# Tuning a nanobody against ribosomal protein bS20

The surface this nanobody covers on bS20, a protein of the bacterial small ribosomal subunit, is formed by two helical stretches and a bit of loop. It offers a hydrophobic patch of leucine, alanine and methionine, bordered by lysines, arginines and small polar side chains. All structures and binding outcomes here come from prediction, with nothing measured.

Target sequence: MPNLKSSKKRARQAIKRTAYNRYWRKTMKTYIKKARKAILAGNLEEARKLVYDAQRMIDKVASKGVIHKREAARRKSRIMGMLAKAEKSMAQTQE

Starting nanobody: QVQLQESGGGLVQAGGSLRLSCAASGNTSRFVIMGWYRQAPGKEREFVAAIFLGGDTYYADSVKGRFTISRDNAKNTVYLQMNSLKPEDTAVYYCASNASSYWGQGTQVTVSS

Numbering runs sequentially along each chain, without an antibody scheme. Initially, binder I33, F47, F52 and A99 gather around target L40, while binder V32 rests on target S89, M90 and T93. Binder E44 forms a salt bridge with target K33, binder D56 with target K85, and binder D61 with target R74 and R78. Each variant is built on the best design so far, the incumbent.

## D56V + N98Y

The predicted effect of D56V + N98Y is much weaker binding than at the start. Binder D56 pairs with target K85 and binder N98 sits against target A41, but the variant cannot be placed reliably. Either the lost charge or the added bulk could be responsible.

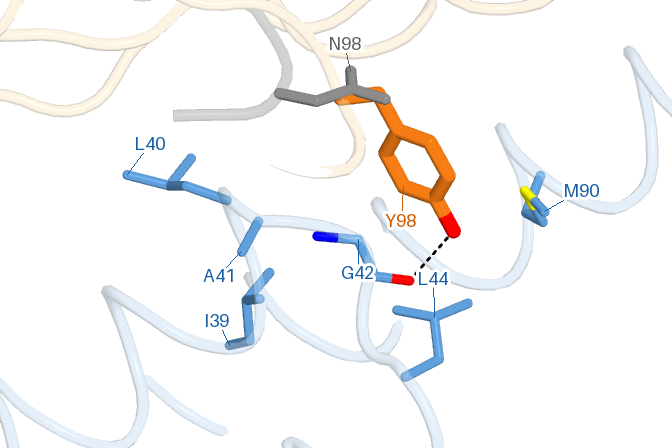
N98Y, with the old side chain gray, the new one orange, and target residues including L40, A41 and M90 blue. Dashes in these pictures mark polar contacts in a single prediction; the text goes by what most predictions agree on, which may be fewer bonds.

## S29K + A99G

The S29K + A99G variant is predicted to bind better and becomes the incumbent. Binder S29 has no lasting contact, whereas K29 grazes target T93 and E95. With glycine at binder 99, the backbone hydrogen bond moves from target L40 to A41, perhaps reflecting a freer loop. Binder F52 loses target L40, and binder Y59 its bond to target R78. Neither replacement can be credited alone.

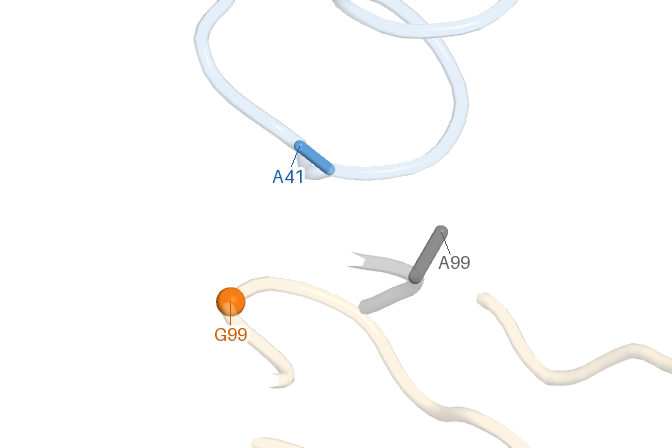
A99G beside target A41, with the old binder laid onto the new pose.

## I33L + F52W

Given I33L + F52W, predicted binding drops sharply. In the incumbent, binder I33 contacts target L40 and M90, and binder F52 covers target M82, K85 and A86. No dependable complex emerges although both replacements are hydrophobic, which suggests that shape matters here.

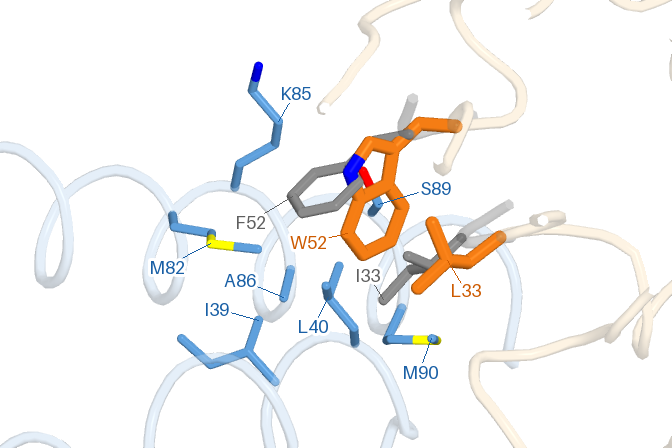
I33L + F52W among target L40, M82, K85, A86 and M90.

## F52Y + N98D

In the F52Y + N98D variant, modelled binding is far weaker than in the incumbent, with no trustworthy pose. Tyrosine brings a hydroxyl to largely nonpolar contacts, and aspartate puts a charge where binder N98 skims target L40, A41, G42 and M90. Either could be costly to shield from water.

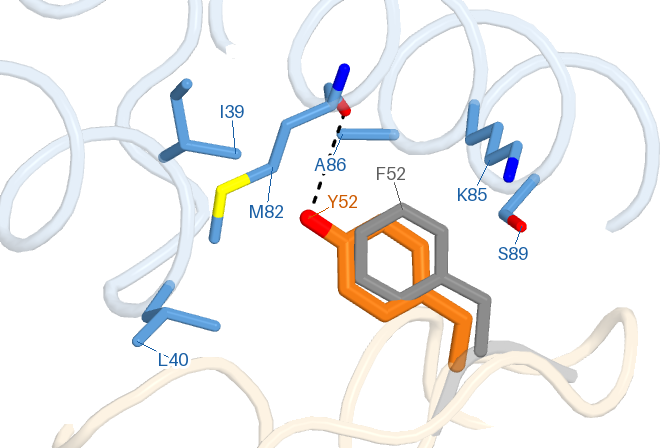
F52Y near target M82, K85 and A86.

## K29H + N98Y

K29H + N98Y is expected to weaken binding. Binder H29 gives up the lysine's faint contacts. Binder Y98 settles against target M90, but the backbone bond from binder G99 to target A41 disappears, so the ring may gain its contact by displacing the loop.

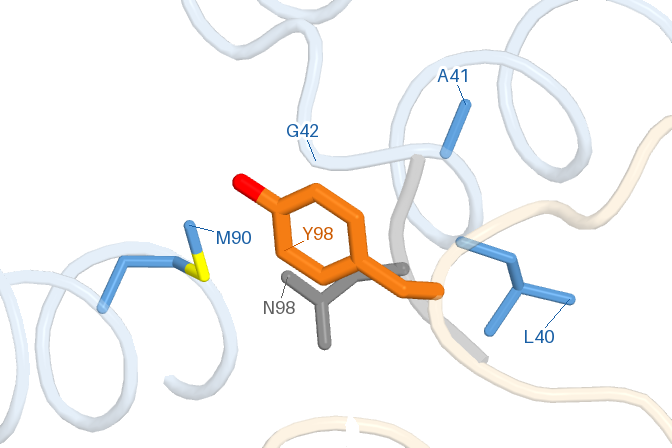
N98Y with target L40, A41, G42 and M90.

## V32D + L53I

The V32D + L53I variant is predicted to bind far worse, and its placement is uncertain. Binder V32 normally lies on target S89, M90 and T93, while binder L53 only brushes that helix. A carboxylate against methionine is a plausible culprit, though the two effects are not separated.

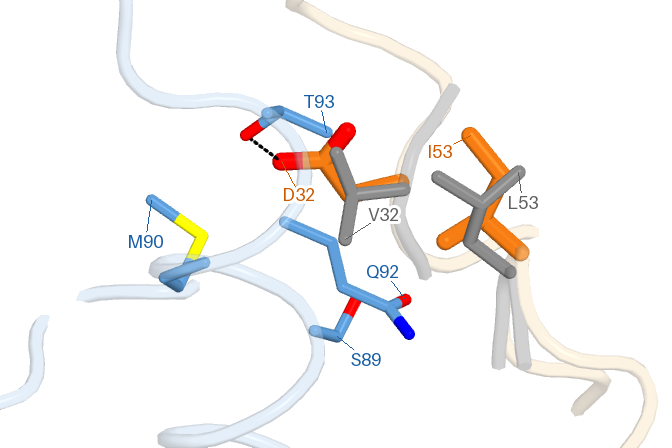
V32D + L53I alongside target S89, M90, Q92 and T93.

## I33H + F52Q

With I33H + F52Q, expected binding falls steeply, and no convincing arrangement is found. Two binder side chains that cover target L40, M82, A86 and M90 turn polar together, presumably leaving that greasy patch without a suitable partner.

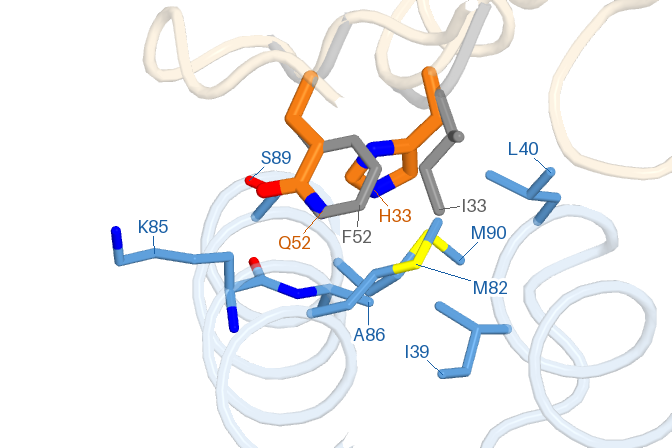
I33H + F52Q laid onto the earlier design's pose, near target L40, M82, A86 and M90.

## N98S + G99R

For N98S + G99R, the predicted association is much weaker than the incumbent's. There is no reliable structure to inspect, but arginine may crowd the spot where binder G99 bonds to the backbone of target A41. It also adds positive charge against an already basic protein.

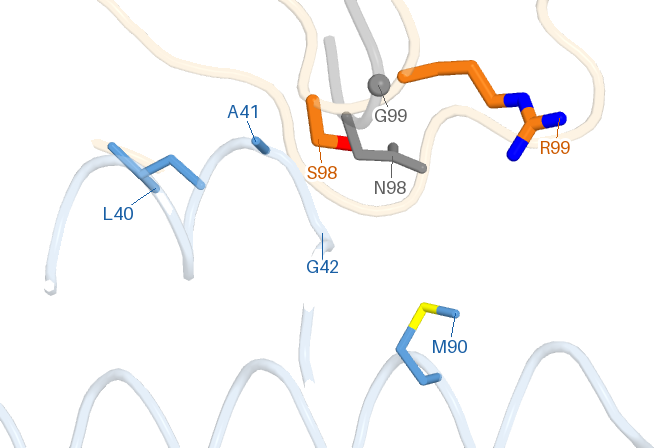
N98S + G99R by target L40, A41, G42 and M90.

## D56N + Y58E

The predicted effect of D56N + Y58E is stronger binding, and both replacements carry forward. The salt bridge to target K85 passes from binder 56 to E58, while binder N56 still leans on that lysine. Binder 58 gives up its hydrogen bond to the backbone of target G81 but keeps touching target M82.

The backbone of binder T57 now bonds to target K85 too, and binder I33 and N98 gain packing against target A86 and A41, respectively. Moving the acid may let the whole interface seat more closely.

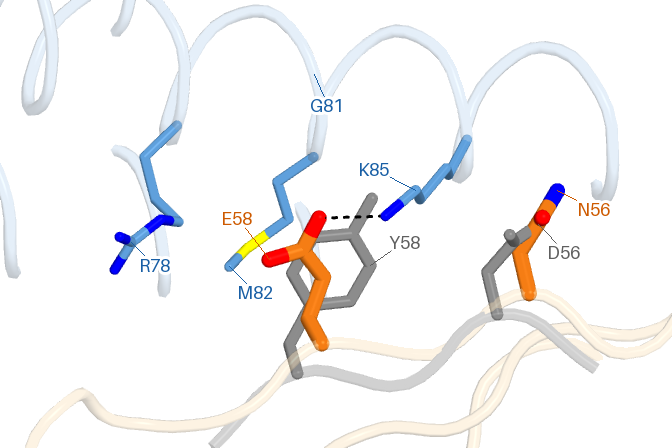
D56N + Y58E with target R78, G81, M82 and K85.

## V32L + N98Q

The V32L + N98Q variant is expected to bind worse. Binder Q98 keeps target A41, but binder L32 loses target S89. The backbone bond of binder G99 slips back to target L40, binder I33 leaves target A86, and binder D61 releases target R74. One extra methylene at each site seems enough to shift the fit.

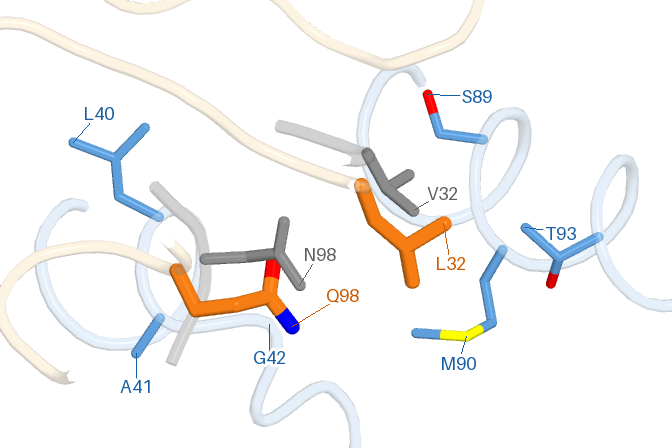
V32L + N98Q near target A41, S89, M90 and T93.

## V32Y + G99I

Given V32Y + G99I, computed binding drops a long way. Binder Y32 keeps the valine's partners and adds a hydrogen bond to the backbone of target G42. However, binder I99 loses the bond to target A41, and binder I33, F47 and E58 each shed some packing. The new contacts apparently cannot make up for this.

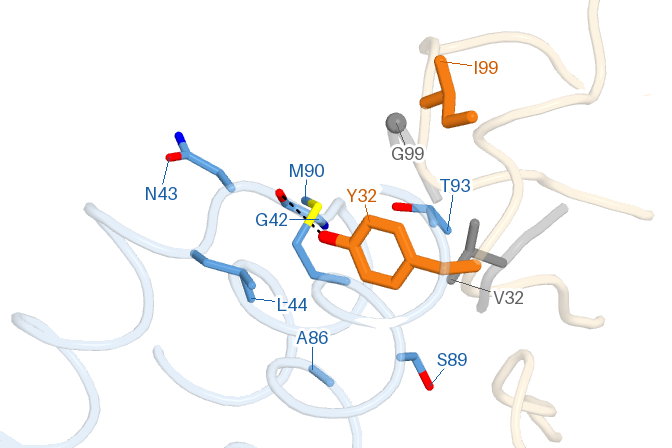
V32Y + G99I among target G42, S89, M90 and T93.

## G54L + N56D

In the G54L + N56D variant, predicted binding is stronger than in the incumbent, which it replaces. Where binder G54 hardly reaches target Q92, L54 lies across target K88, S89 and Q92 and makes a backbone hydrogen bond to S89. The restored binder D56 touches target K85 without regaining its salt bridge, and the bridge from binder D61 to target R74 is lost. Leucine's added coverage is an appealing explanation, but it is not tested alone.

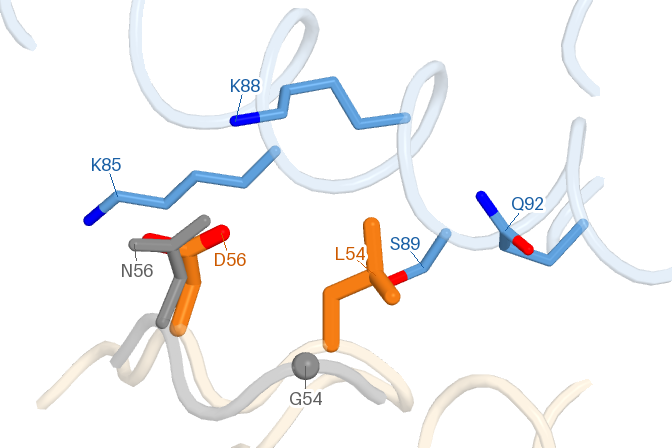
G54L + N56D beside target K85, K88, S89 and Q92.

## F52Y + L54I

F52Y + L54I is predicted to make binding much weaker. Both new side chains retain their predecessors' partners, though binder I33 loses target M90 and binder E58 loses its packing against target K85. These modest changes do not explain so large a fall.

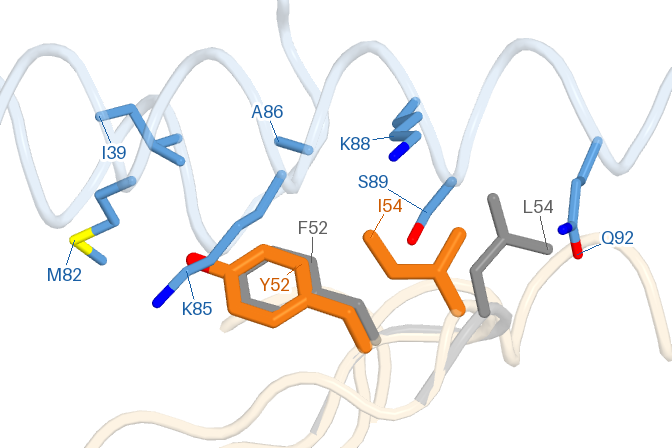
F52Y + L54I with target K85, A86, K88, S89 and Q92.

## F52H + S100P

As modelled, the F52H + S100P variant binds far worse, and it docks differently. Binder H52 loses target A86 and hydrogen-bonds to the backbone of target M82. Binder 100, previously unengaged, now grazes target A41. A more polar ring or a stiffer CDR3 could be behind the move.

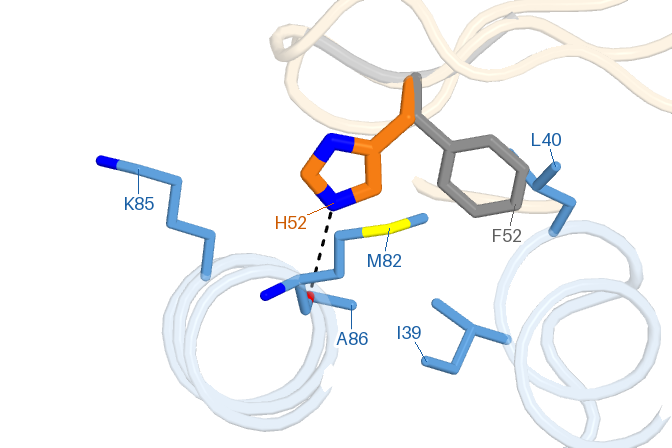
F52H near target M82, K85 and A86, with the old binder laid onto the new pose.

## A50L + L53T

With A50L + L53T, predicted binding drops heavily. Binder L50 makes fuller contact with target L40 than alanine does, but binder 53 and 54 both lose their backbone bonds to target S89. Binder I33 and E44 also part from target M90 and K33. Extra bulk or threonine's branching may push CDR2 out of position.

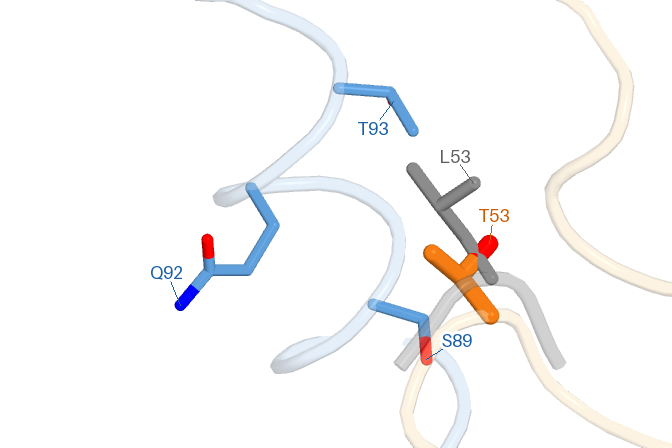
L53T next to target S89, Q92 and T93.

## I33K + L54S

In the I33K + L54S variant, the modelled hold on the target is far weaker than the incumbent's, and no credible pose results. Lysine brings a charge to the position facing target L40 and M90, while serine is probably too small to span target K88, S89 and Q92.

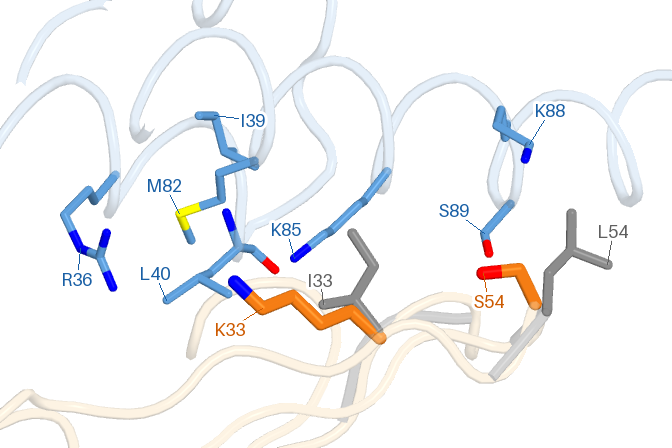
I33K + L54S laid onto the earlier design's pose, near target L40, K88 and S89.

## V32S + S100M

The expected effect of V32S + S100M is weaker binding. Binder S32 keeps only target T93, losing S89 and M90, and binder 100 makes no persistent contact either way. The backbone bond of binder G99 again moves to target L40. Lost packing at binder 32 seems the simplest reading.

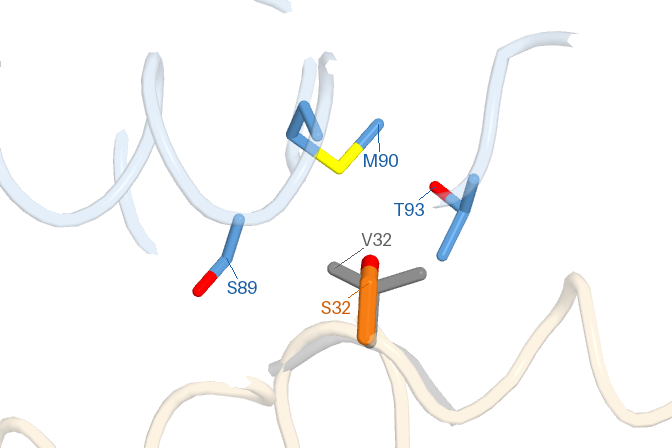
V32S with target S89, M90 and T93.

## E58Q + N98T

The E58Q + N98T variant is predicted to bind much worse. Binder Q58 reduces the salt bridge with target K85 to a neutral hydrogen bond, binder T98 only skims target A41, and binder I33 loses target M90. This fits a role for the charge without isolating it.

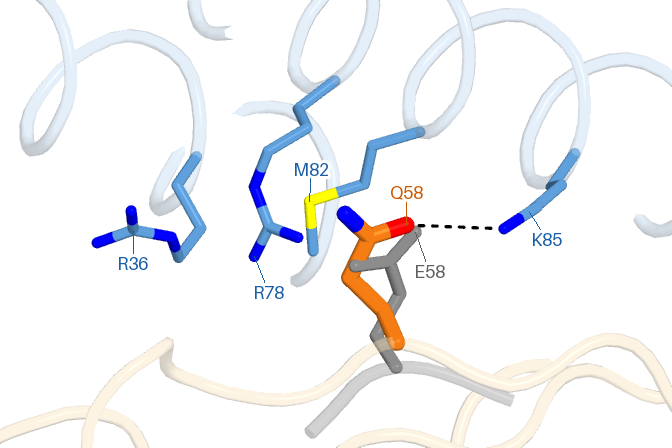
E58Q among target R36, R78, M82 and K85.

## D56S + N98D

Given D56S + N98D, expected binding falls sharply. Binder S56 still contacts target K85, but binder D98 loosens from target A41 and binder I33 loses target M90. An acid may suit this nonpolar edge poorly, although serine could share the blame.

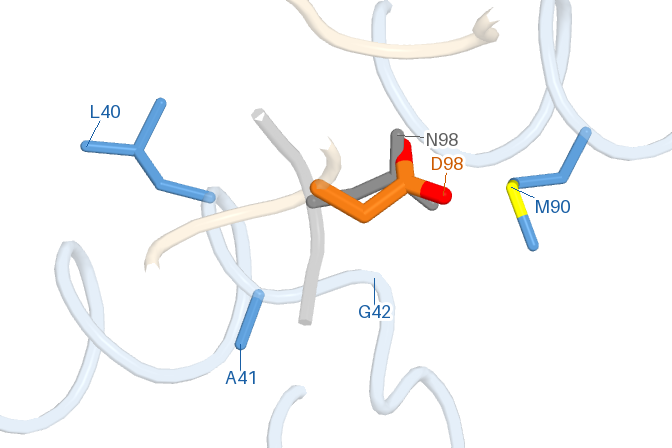
N98D beside target L40, A41, G42 and M90.

## What bS20 wants from a binder

The best design is the incumbent established by G54L + N56D. It differs from the start by S29K + G54L + Y58E + A99G and is predicted to bind far better, with a confidently modelled interface.

Final nanobody: QVQLQESGGGLVQAGGSLRLSCAASGNTKRFVIMGWYRQAPGKEREFVAAIFLLGDTEYADSVKGRFTISRDNAKNTVYLQMNSLKPEDTAVYYCASNGSSYWGQGTQVTVSS

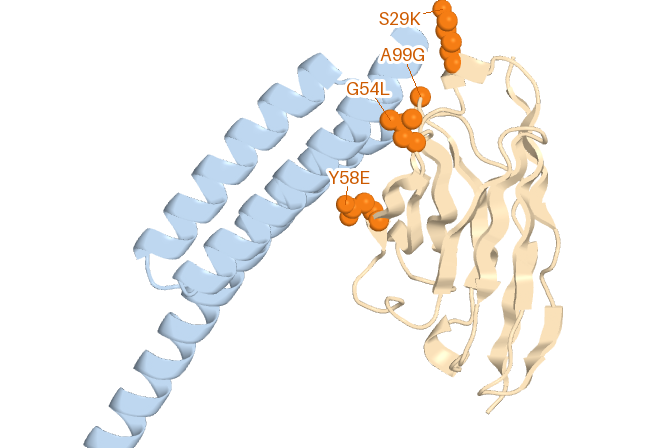
The whole final complex, with the target pale blue, the binder pale orange, and side chains that differ from the start as orange spheres.

The predictions favor a closely fitted hydrophobic center: binder V32 and I33 on target M90, binder I33 and F47 on target L40, and binder F52 on target K85 and A86. Leucine at binder 54 extends the coverage, with the backbones of binder 53 and 54 bonded to target S89. Around this, they favor acids, with binder E44, E58 and D61 meeting target K33, K85 and R78. In CDR3, they favor N98 and a tiny G99 against target A41.

Because replacements come in pairs, individual preferences remain inferences. Still, every variant that alters binder V32, I33, F52, L53 or N98 is predicted to bind worse, even with conservative swaps. The predictions argue against polar or charged groups in the hydrophobic center, bulk at binder 99, and new contacts that cost existing backbone bonds to target A41 or S89.